Q: An arginine stands out on the face of the target where this antibody is modelled to sit. It lies right beside an aspartate, so the site offers both charges at close quarters. The target is diphthamide biosynthesis protein 3, from a eukaryote, and these are the sequences we start from.

Target: MSTYDQIEIEDMTFHPDSQMFTYPCPCGDRFQILLDDMFDGEAIAVCPSCSLMIDVIFEKEDLDEYYEEAGIAPPQPIAAAA

Starting antibody, heavy then light: VH: QVQLQQSGAELVRPGTSVKMSCKAAGYPFIYYFTGWIKQRPGHGLEWIGDIMALIGSTNYNEKFKVKATLTADTSSVTAYMQLSSLTSEDSAIYYCTRDDAAPIFYWGQGTLVTVSA VL: DIVMTQSPSSLAMSVGQKVTLSCKSSQSGYPSIYYRYRRAWYQQKPGQSPKMLVYFASKLDSGVPDRFIGSGSGTDFTLTISSVQAEDLADYFCQQDEDNTLTFGAGTKLELK

Here is the predicted structure of the unmutated complex.
């Protein structure tokens, strides 16, 4: 249940081509979380090789700059877009 | 833009070593894994390993753990692969890659290694 | 002991026909939440490096036409070309991450009939 660490979004590596955030894992792989999953409220990045988890610390407003960097728009909330 | 420029073709003798380079540009190199992939004519693609310079993290395919040594130099923004004890089975094209947590969007142009008696 | 099996090894098709390429991994029990992050398809034309087509199992790289369709569940995943065009004639490779190792399929050579 507990996470290995808490990492600020600014300390994650953002990959604009895949819209993925990564952070080095002690096992030699990396923790991963998608920008769109964070937009939907997910804050846990998981290492797929060892299943360690980190909390990614961010506010939803922080995601705007990453969408801009990737050259894409955030997912449209169906009701809110009107 | 992202660039991966690999060193030129190598013609070498069996039993020797070769060291090839992959110079990166256009992205924050130390935060990405640089991967290495072997392609033999008619044999598809084999992943050798990768390296992340920021923390010195390396991962190797077990098949290549003795054969290949991966290093990186942050000041020259260059990753290196050394292949040791060369045999004819090591004759191949070797690509370096920039890995986005497994997806590979960027590939170098390849370094042809020919091991000839 | 993980094996990646790609089929068919070669295929001759007419322009406009539908083709499906398949990859199967022998590994089971890999957490299903992570398969989509670790699956990709690449296209390679003669004398060129491989090029990304599909990443995260079903997402198209920029500029890839929507006739390319990636899908899959568990250990099985596919690339479908809904209507083959002349420029699609190439070698195709699947890729999956397994135990900190990237594994590629042996490739499929797609040729014009």
């Amino acid at each position: 249940m507990s996470t290995y660490d808490q990492i600020e979004i600014e300390d994650m590596t953002f990959h604009p081509d895949s819209q993925m955030f990564t952070y080095p894992c002690p096992c030699g792989d990396r923790f991963q979380i998608l920008l769109d999953d964070m937009f939907d409220g997910e804050a846990i990045a998981v290492c797929p090789s060892c299943s360690l988890m980190i909390d990614v610390i961010f506010e939803k407003e922080d995601l705007d700059e990453y969408y801009e960097e990737a050259g894409i728009a955030p997912p449209q909330p169906i009701a809110a877009a009107a | 833009q992202v660039q991966l420029q690999q060193s030129g073709a190598e013609l070498v003798r069996p039993g020797t070593s070769v060291k090839m380079s992959c110079k990166a540009a256009g992205y924050p190199f130390i935060y990405y894994f640089t991967g290495w992939i072997k392609q033999r004519p008619g044999h598809g693609l084999e992943w050798i390993g990768d390296i992340m310079a920021l923390i010195g993290s390396t991962n190797y395919n077990e098949k290549f753990k003795v054969k290949a040594t991966l290093t990186a130099d942050t000041s020259s923004v260059t990753a290196y692969m050394q292949l040791s004890s060369l045999t004819s089975e090591d004759s191949a094209i070797y690509y370096c890659t920039r890995d986005d947590a497994a997806p590979i969007f960027y590939w170098g142009q390849g370094t042809l290694v020919t091991v000839s008696a | 002991d993980i094996v990646m099996t790609q089929s068919p090894s070669s295929l001759a098709m007419s322009v406009g026909q539908k083709v499906t390429l398949s990859c199967k991994s022998s590994q089971s029990g890999y957490p299903s939440i992570y398969y989509r992050y670790r699956r990709a398809w690449y296209q390679q034309k003669p004398g060129q490096s491989p090029k990304m087509l599909v990443y995260f199992a079903s997402k198209l790289d920029s500029g890839v036409p929507d006739r390319f369709i990636g899908s899959g569940s568990g250990t099985d995943f596919t690339l479908t070309i809904s209507s083959v065009q002349a420029e699609d004639l190439a070698d195709y490779f699947c890729q999956q991450d397994e135990d900190n190792t990237l594994t590629f399929g042996a490739g499929t050579k797609l040729e014009l009939k």

What does the antibody face there?

A: The arginine is the target's Arg30 and its neighbour is Asp29. Around them lie a second acidic spot at Asp17, a polar stretch at Thr13 and His15, and a greasy patch of Met20, Leu34 and Val46, with Pro24 and Pro48 further out. The starting antibody answers with heavy Asp50 paired to Arg30, heavy Arg98 to Asp17 and light Arg38 to Asp29. Residues are numbered straight along each chain. Structures and outcomes alike are computed, not measured: each effect is read by comparing how a structure prediction model scores the interfaces. A variant that improves on the reference replaces it; otherwise the reference stays.

Q: Take heavy F33S with light Y30S. Does this pair cost us anything in predicted binding to the target?

A: Yes, some binding is predicted to be lost, so the starting antibody stays the reference. Heavy Phe33, in CDR-H1, lies against the target's Arg30, while light Tyr30, in CDR-L1, only grazes Pro48. Both become small and polar. The variant's pose is too uncertain to read new contacts from, so the cause stays open, as does each swap's share.

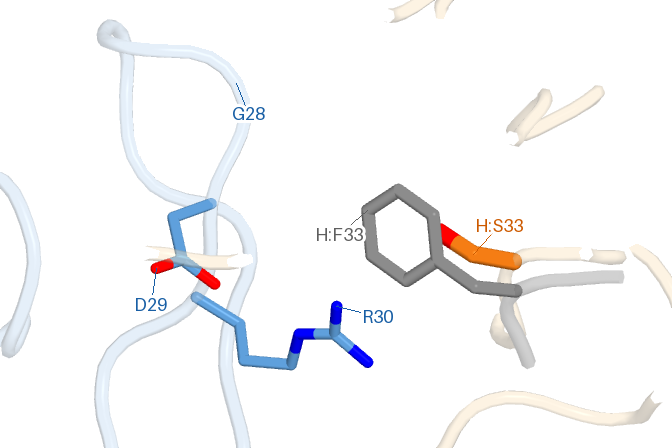
Close-up of heavy F33S laid onto the earlier design's pose, with the old side chain gray, the new one orange and the target's Gly28, Asp29 and Arg30 blue. Only one of the repeated predictions is pictured each time, with dashes for its possible hydrogen bonds; only those that persist from model to model count as bonds in the text.

Q: Next, heavy I55L and heavy F105K together. Would they disrupt binding to the target?

A: Yes, binding is predicted to be weaker, and the reference is unchanged. Heavy Ile55, in CDR-H2, rests on the target's Pro24; heavy Phe105, in CDR-H3, covers Asp17 and Ser18. The new pose is again unreliable. One plausible reason is that lysine gives up Phe105's aromatic surface, and its attraction to Asp17 doesn't make up for that. The pair can't be separated here.

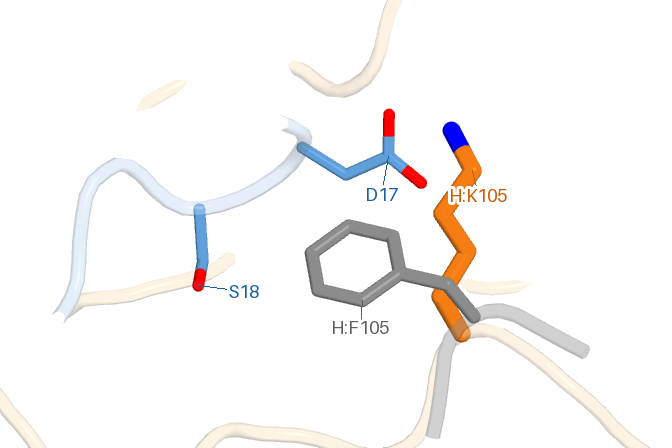
Close-up of heavy F105K with the target's Asp17 and Ser18.

Q: Now heavy A102G with light D97F. Is this a worse binder than the reference?

A: No, it is predicted to bind far better, and it becomes the reference. Light Asp97, in CDR-L3, sits near the target's Asp29, negative against negative. Phe97 removes that charge and lies against Asp29 instead, so relief from repulsion is a likely reason. Heavy Ala102, in CDR-H3, has only a faint touch on Arg30, and Gly102 has no lasting contact. Heavy Tyr31 also loses its packing on Thr13. The two swaps arrive together, so the credit is shared.

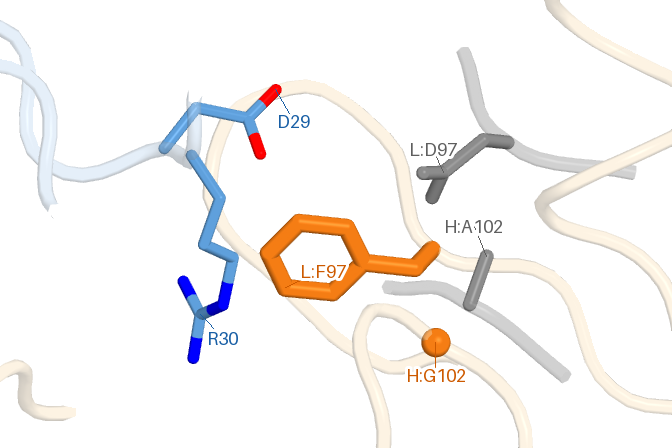
Close-up of light D97F and heavy A102G with the target's Asp29 and Arg30.

Q: With both of those in place, would heavy D99H plus light N100L hurt the antibody's grip?

A: Yes, the grip is predicted to weaken, so neither swap is kept. In the reference, heavy Asp99, in CDR-H3, forms a salt bridge with the target's Arg30. His99 makes no steady contact, and the salt bridge from heavy Asp50 to Arg30 goes too. Light Asn100, in CDR-L3, gives up hydrogen bonds to the backbone of Cys27 and Asp29, though Leu100 still covers Gly28 and Asp29. Heavy Asp100 gains contacts with Thr22 and Arg30, without rescuing the result. Histidine probably can't replace the negative charge that suits Arg30.

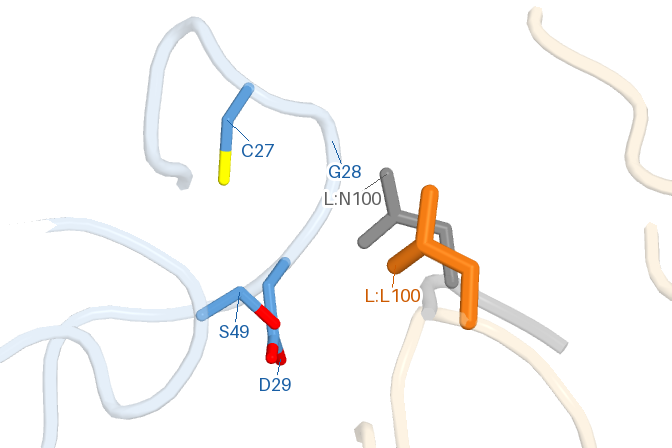
Close-up of light N100L with the target's Cys27, Gly28, Asp29 and Ser49.

Q: Light N100L again, this time with heavy F33A. Does that cost us any predicted binding?

A: No, binding is predicted to improve, and this variant becomes the reference. Light Leu100 again trades its hydrogen bonds for plain packing on the target's Gly28 and Asp29. Heavy Ala33 keeps only a trace of Phe33's contact with Arg30, and heavy Asp50 loses its salt bridge there. On paper the interface has lost contacts, so they don't explain the gain. It does show that leucine at light 100 can sit in a better design, which shifts suspicion in the previous variant towards heavy D99H.

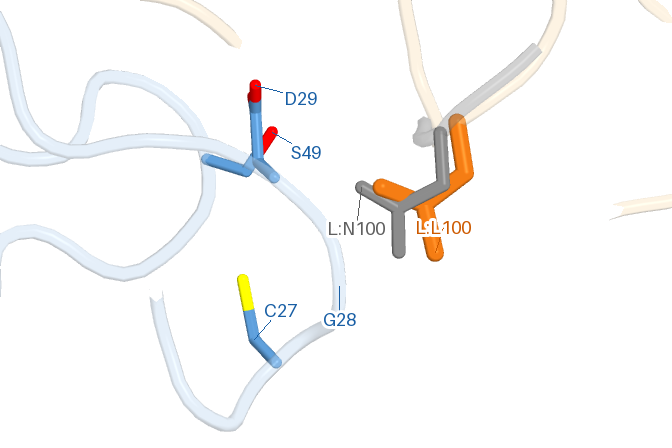
Close-up of light N100L, here alongside heavy F33A, with the target's Cys27, Gly28, Asp29 and Ser49.

Q: Moving to CDR-L1, would light Y37I with light R38S disrupt binding?

A: Yes, severely, by prediction; the reference stays. Light Tyr37 covers the target's Met20 and Leu34, and Ile37 scarcely reaches Met20 and Gln32. Light Arg38 pairs with Asp29 and hydrogen-bonds to Gln32; Ser38 does neither. Heavy Met52 and Ile55 also come away from Pro24. Losing the positive charge opposite Asp29 is a likely contributor, though two swaps are in play.

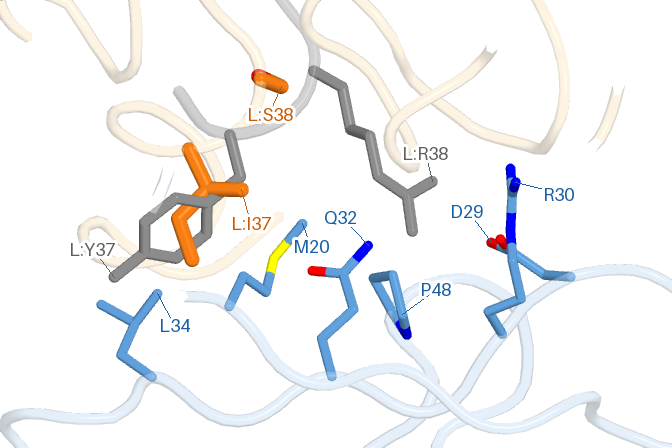
Close-up of light Y37I and light R38S with the target's Met20, Asp29, Arg30, Gln32, Leu34 and Pro48.

Q: What about heavy D99E with light R38H: is the antibody a worse binder than the reference?

A: Yes, it is predicted to bind far worse, and nothing carries forward. Light His38 keeps the hydrogen bond to the target's Gln32 but loses the salt bridge with Asp29. Heavy Glu99 is still acidic, yet no longer holds Arg30. Elsewhere, heavy Tyr31, Met52 and Asp100 each lose a contact. The missing charge pair at Asp29 is again a reasonable suspect, but the swaps aren't separated.

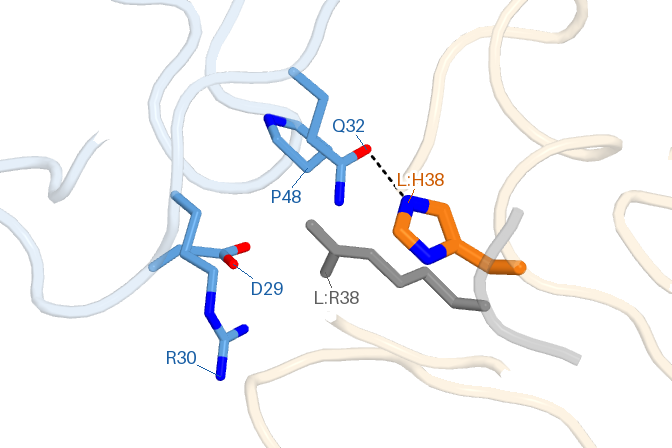
Close-up of light R38H with the target's Asp29, Arg30, Gln32 and Pro48.

Q: Would heavy Y32H with light F56L hurt the grip on the target?

A: Yes, a large loss is predicted, and the reference stands. Heavy Tyr32, in CDR-H1, packs against the target's Thr13 and His15, and its side chain hydrogen-bonds to the backbone of Phe14. His32 keeps none of this. Light Phe56, in CDR-L2, spans Ser18, Met20 and Leu34, whereas Leu56 holds only Leu34. New contacts from heavy Ala101 and light Arg36 and Tyr37 don't compensate. Less aromatic surface on both chains may be why, with the shares unknown.

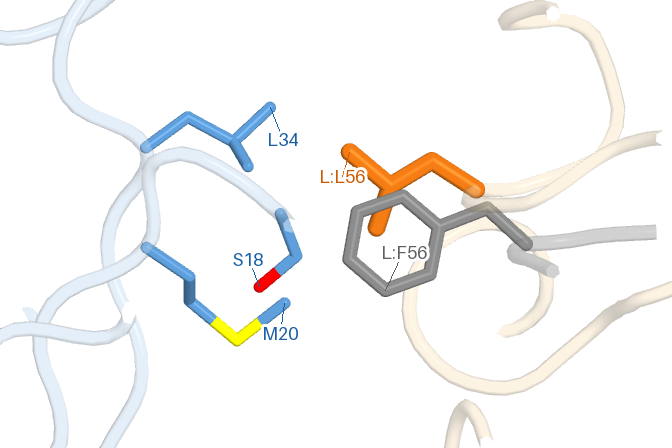
Close-up of light F56L with the target's Ser18, Met20 and Leu34.

Q: Then heavy D100N with light Y37W. Does it cost us anything in predicted binding?

A: Yes, a great deal of binding is predicted to go, so the reference is kept. The contacts hardly show it. Heavy Asn100, in CDR-H3, keeps Asp100's packing and hydrogen bond to the target's His15 and adds one to Ser18. Light Trp37 still covers Met20 and Leu34 and reaches Gln32 as well. What does vanish is the negative charge beside His15, a residue that can carry positive charge; that may matter, but it is only an inference.

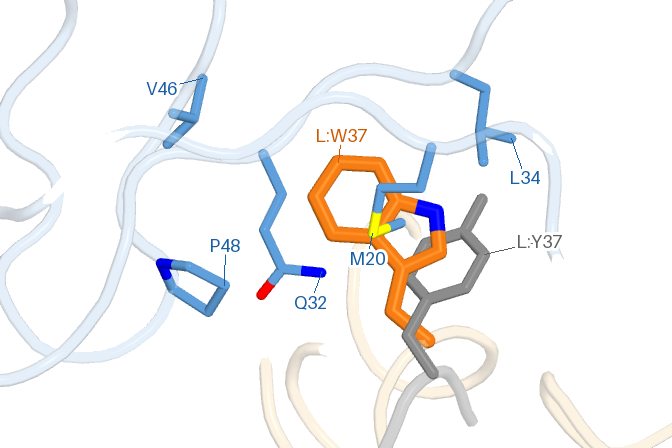
Close-up of light Y37W with the target's Met20, Gln32, Leu34, Val46 and Pro48.

Q: Light Y37W once more, now with heavy D99E. Would that disrupt binding?

A: No, binding looks about the same by prediction, and the reference is retained. Light Trp37 covers the target's Met20, Gln32 and Pro48. Heavy Glu99 loses the salt bridge with Arg30, and heavy Tyr31 and Met52 each lose a contact. Glutamate does keep the negative charge near Arg30, which may soften the loss. Since Trp37 is tolerated here, heavy D100N looks the likelier culprit in the previous variant, and light R38H in the earlier pairing with D99E.

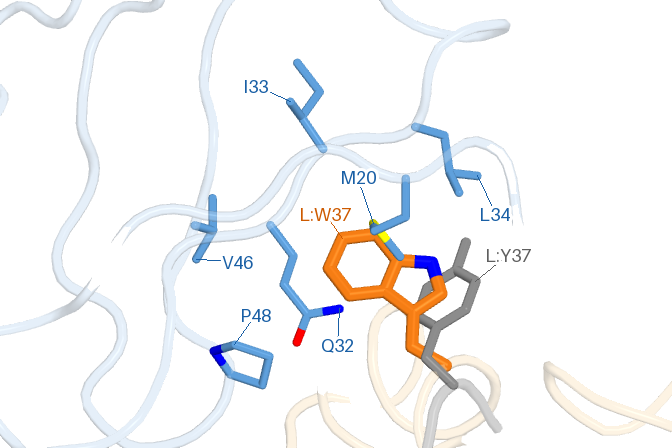
Close-up of light Y37W, here alongside heavy D99E, with the target's Met20, Gln32, Ile33, Leu34, Val46 and Pro48.

Q: Consider heavy D100Q with light F97E. Is it a worse binder than the reference?

A: Yes, far worse by prediction, so the reference doesn't move. Heavy Asp100 holds the target's His15, and light Phe97 skims Asp29 and Arg30. The variant's pose can't be trusted for new contacts. Glu97 does put a negative charge back near Asp29, so repulsion is a fair guess, with heavy D100Q possibly adding to the damage.

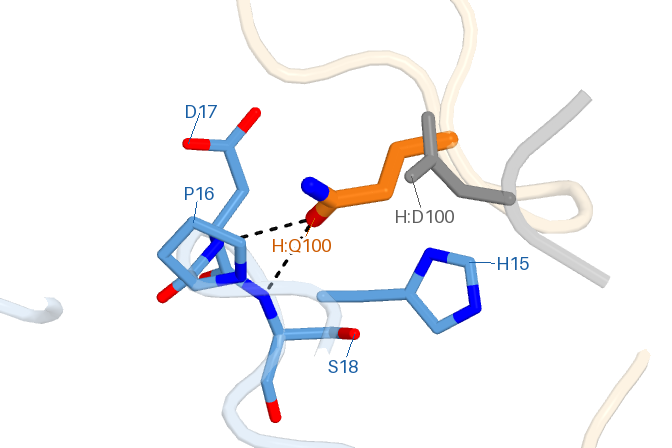
Close-up of heavy D100Q with the target's His15, Pro16, Asp17 and Ser18.

Q: Would light Y30R with light R38K hurt the grip? Lysine at least keeps the charge.

A: Yes, the grip is predicted to be far weaker, and neither swap is adopted. Light Lys38 loses both the salt bridge with the target's Asp29 and the hydrogen bond to Gln32, resting on Pro48 instead. Light Arg30 gives up Tyr30's packing on Pro48 and Ser49, while heavy Tyr31 and Ile55 and light Tyr37 lose contacts too. Positive charge alone seems not to be enough at light 38, if that swap is the cause.

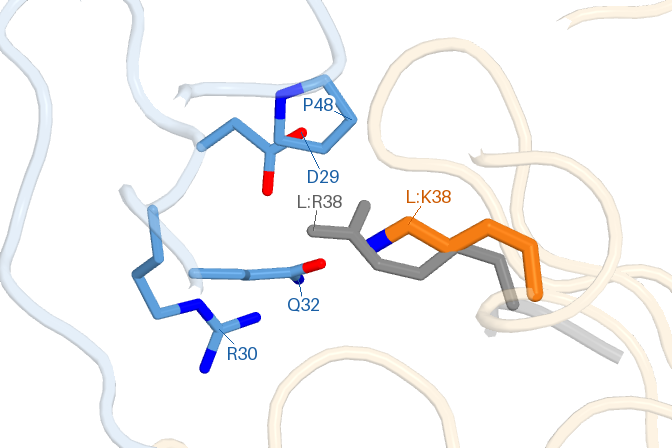
Close-up of light R38K with the target's Asp29, Arg30, Gln32 and Pro48.

Q: And light R38W with light L100I: does it cost us predicted binding?

A: Yes, heavily, so the reference remains. Light Arg38 is the partner of the target's Asp29, and light Leu100 covers Gly28 and Asp29. No dependable pose shows what replaces them. Tryptophan has no charge to offer Asp29, which is the simplest explanation, but the effect of L100I is hidden behind it.

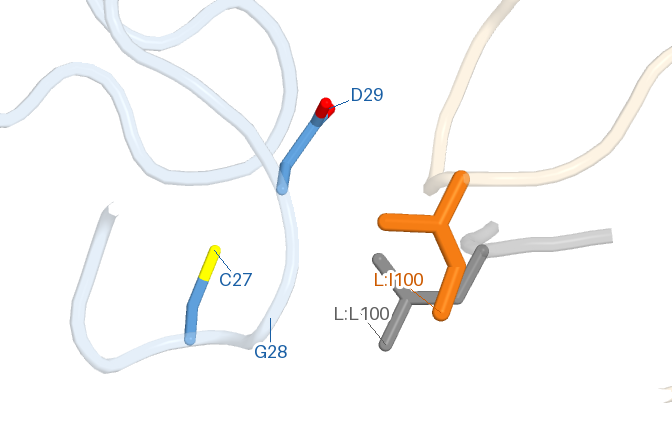
Close-up of light L100I with the target's Cys27, Gly28 and Asp29.

Q: Would heavy Y31A with light Y55M disrupt binding?

A: Yes, badly, according to the prediction; the reference is unchanged. Light Tyr55, a framework residue, packs on the target's Ser18, and its side chain hydrogen-bonds to the backbone of Asp17. Met55 keeps only the packing. Heavy Tyr31 holds Thr13 through its own backbone, and Ala31 loses that hold; heavy Tyr32 and Met52 lose contacts as well. New contacts from light Arg36 and Tyr37 don't offset this. The missing tyrosine hydroxyl at light 55 is a plausible reason, not an isolated one.

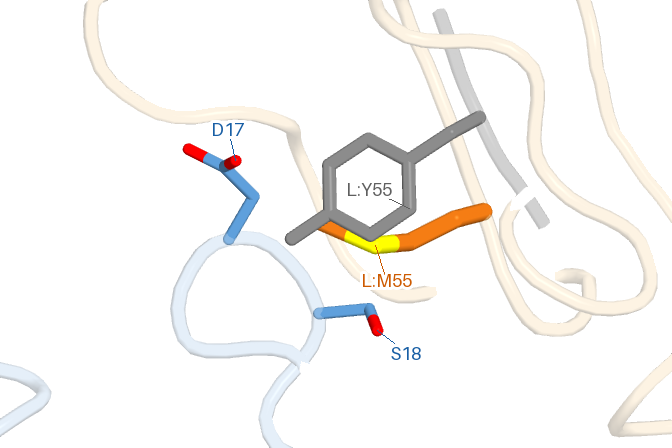
Close-up of light Y55M with the target's Asp17 and Ser18.

Q: Light Y55F removes just that hydroxyl. Paired with light F97I, is it a worse binder than the reference?

A: Yes, it is predicted to be far worse, and the reference holds its place. Light Phe55 still packs on the target's Ser18 but loses the hydrogen bond to Asp17's backbone, which again fits a need for the hydroxyl. Light Ile97 drops the slight contact with Asp29 and Arg30, so it may share the blame. Heavy Tyr31 and light Arg38 each lose a hydrogen bond too.

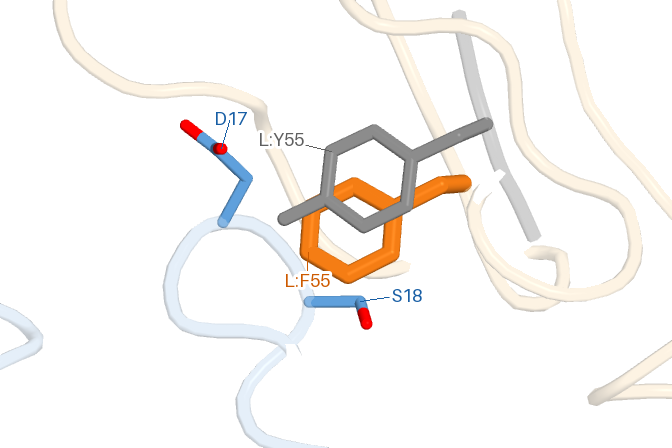
Close-up of light Y55F with the target's Asp17 and Ser18.

Q: Would heavy D100W with light F56S hurt the grip?

A: Yes, a much weaker grip is predicted, and the reference stays. Heavy Trp100 spreads over the target's His15, Met20 and Thr22, and heavy Asn59 gains a hydrogen bond to Gly28's backbone. Against that, light Ser56 abandons Ser18, Met20 and Leu34, and heavy Asp99 loses Arg30. Serine is probably too small and polar for that greasy patch, though D100W may do harm as well.

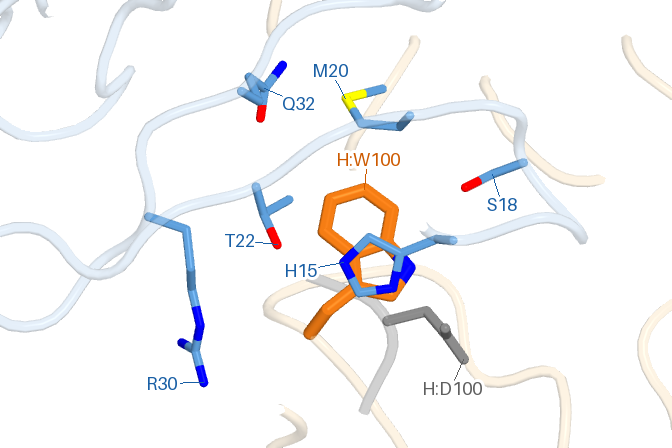
Close-up of heavy D100W with the target's His15, Ser18, Met20, Thr22, Arg30 and Gln32.

Q: Light Y30R with light Y37N: does this cost us anything in predicted binding?

A: No real cost; binding is predicted to hold about level, so the reference is kept. That is surprising, because light Asn37 loses the target's Met20 and Leu34, and light Arg30 only skims Pro48, Ser49 and Ser51. Light Arg38 loses its hydrogen bond to Gln32 but not its salt bridge with Asp29, which may be what keeps the light chain in place. With Arg30 tolerated here, light R38K looks the likelier fault in their earlier pairing.

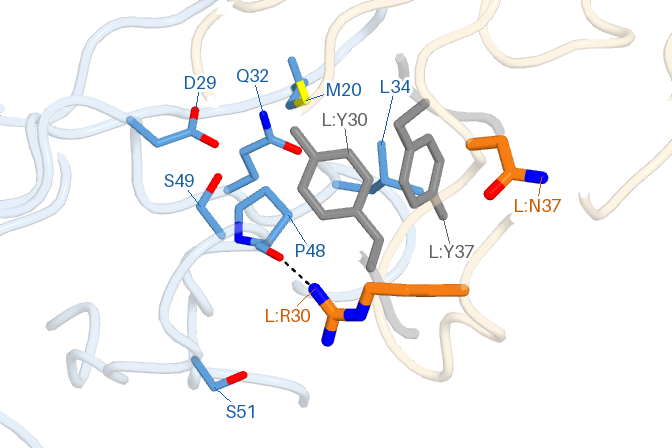
Close-up of light Y30R and light Y37N with the target's Met20, Asp29, Gln32, Leu34, Pro48, Ser49 and Ser51.

Q: So which design comes out on top?

A: The one carrying heavy F33A and A102G with light D97F and N100L. It is predicted to bind far better than the starting antibody, though whether it really binds is unknown.

Best design, heavy then light: VH: QVQLQQSGAELVRPGTSVKMSCKAAGYPFIYYATGWIKQRPGHGLEWIGDIMALIGSTNYNEKFKVKATLTADTSSVTAYMQLSSLTSEDSAIYYCTRDDAGPIFYWGQGTLVTVSA VL: DIVMTQSPSSLAMSVGQKVTLSCKSSQSGYPSIYYRYRRAWYQQKPGQSPKMLVYFASKLDSGVPDRFIGSGSGTDFTLTISSVQAEDLADYFCQQFEDLTLTFGAGTKLELK

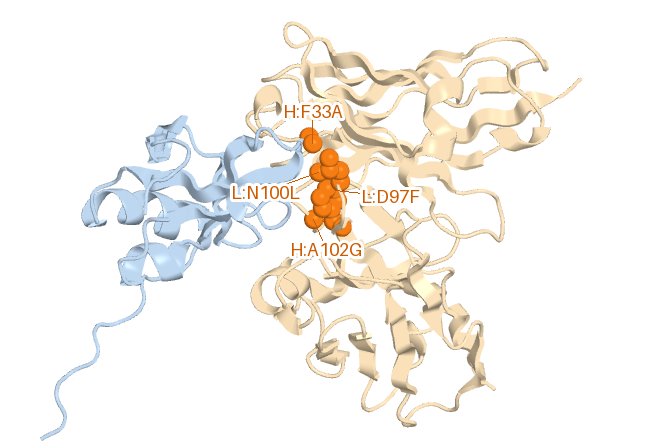
The whole final complex, target pale blue and antibody pale orange, with the side chains that differ from the start as orange spheres.

Q: What, then, does this target want from a binder?

A: The predictions favor an arginine at light 38, facing the target's Asp29. Serine, histidine, lysine and tryptophan all coincide with large losses there, always beside another swap. They also favor aspartate at heavy 100, by His15: asparagine, glutamine and tryptophan all fare far worse, again in pairs. At light 55, keep a tyrosine, whose hydroxyl can serve Asp17's backbone. At light 56, a large aromatic suits Ser18, Met20 and Leu34 better than leucine or serine appears to. Heavy Tyr32 and Phe105 look worth keeping, on the evidence of one paired test each.

Near Asp29, avoid negative charge at light 97, where phenylalanine sits in the best design. Leucine at light 100 and alanine at heavy 33 belong to that design too, though the contacts don't say why. Near Arg30, an acid at heavy 99 looks safer than histidine. Light 37 is forgiving, accepting tryptophan or asparagine in some pairings, and light 30 can take arginine. Spend freedom there, and protect the charge pair at Asp29 first.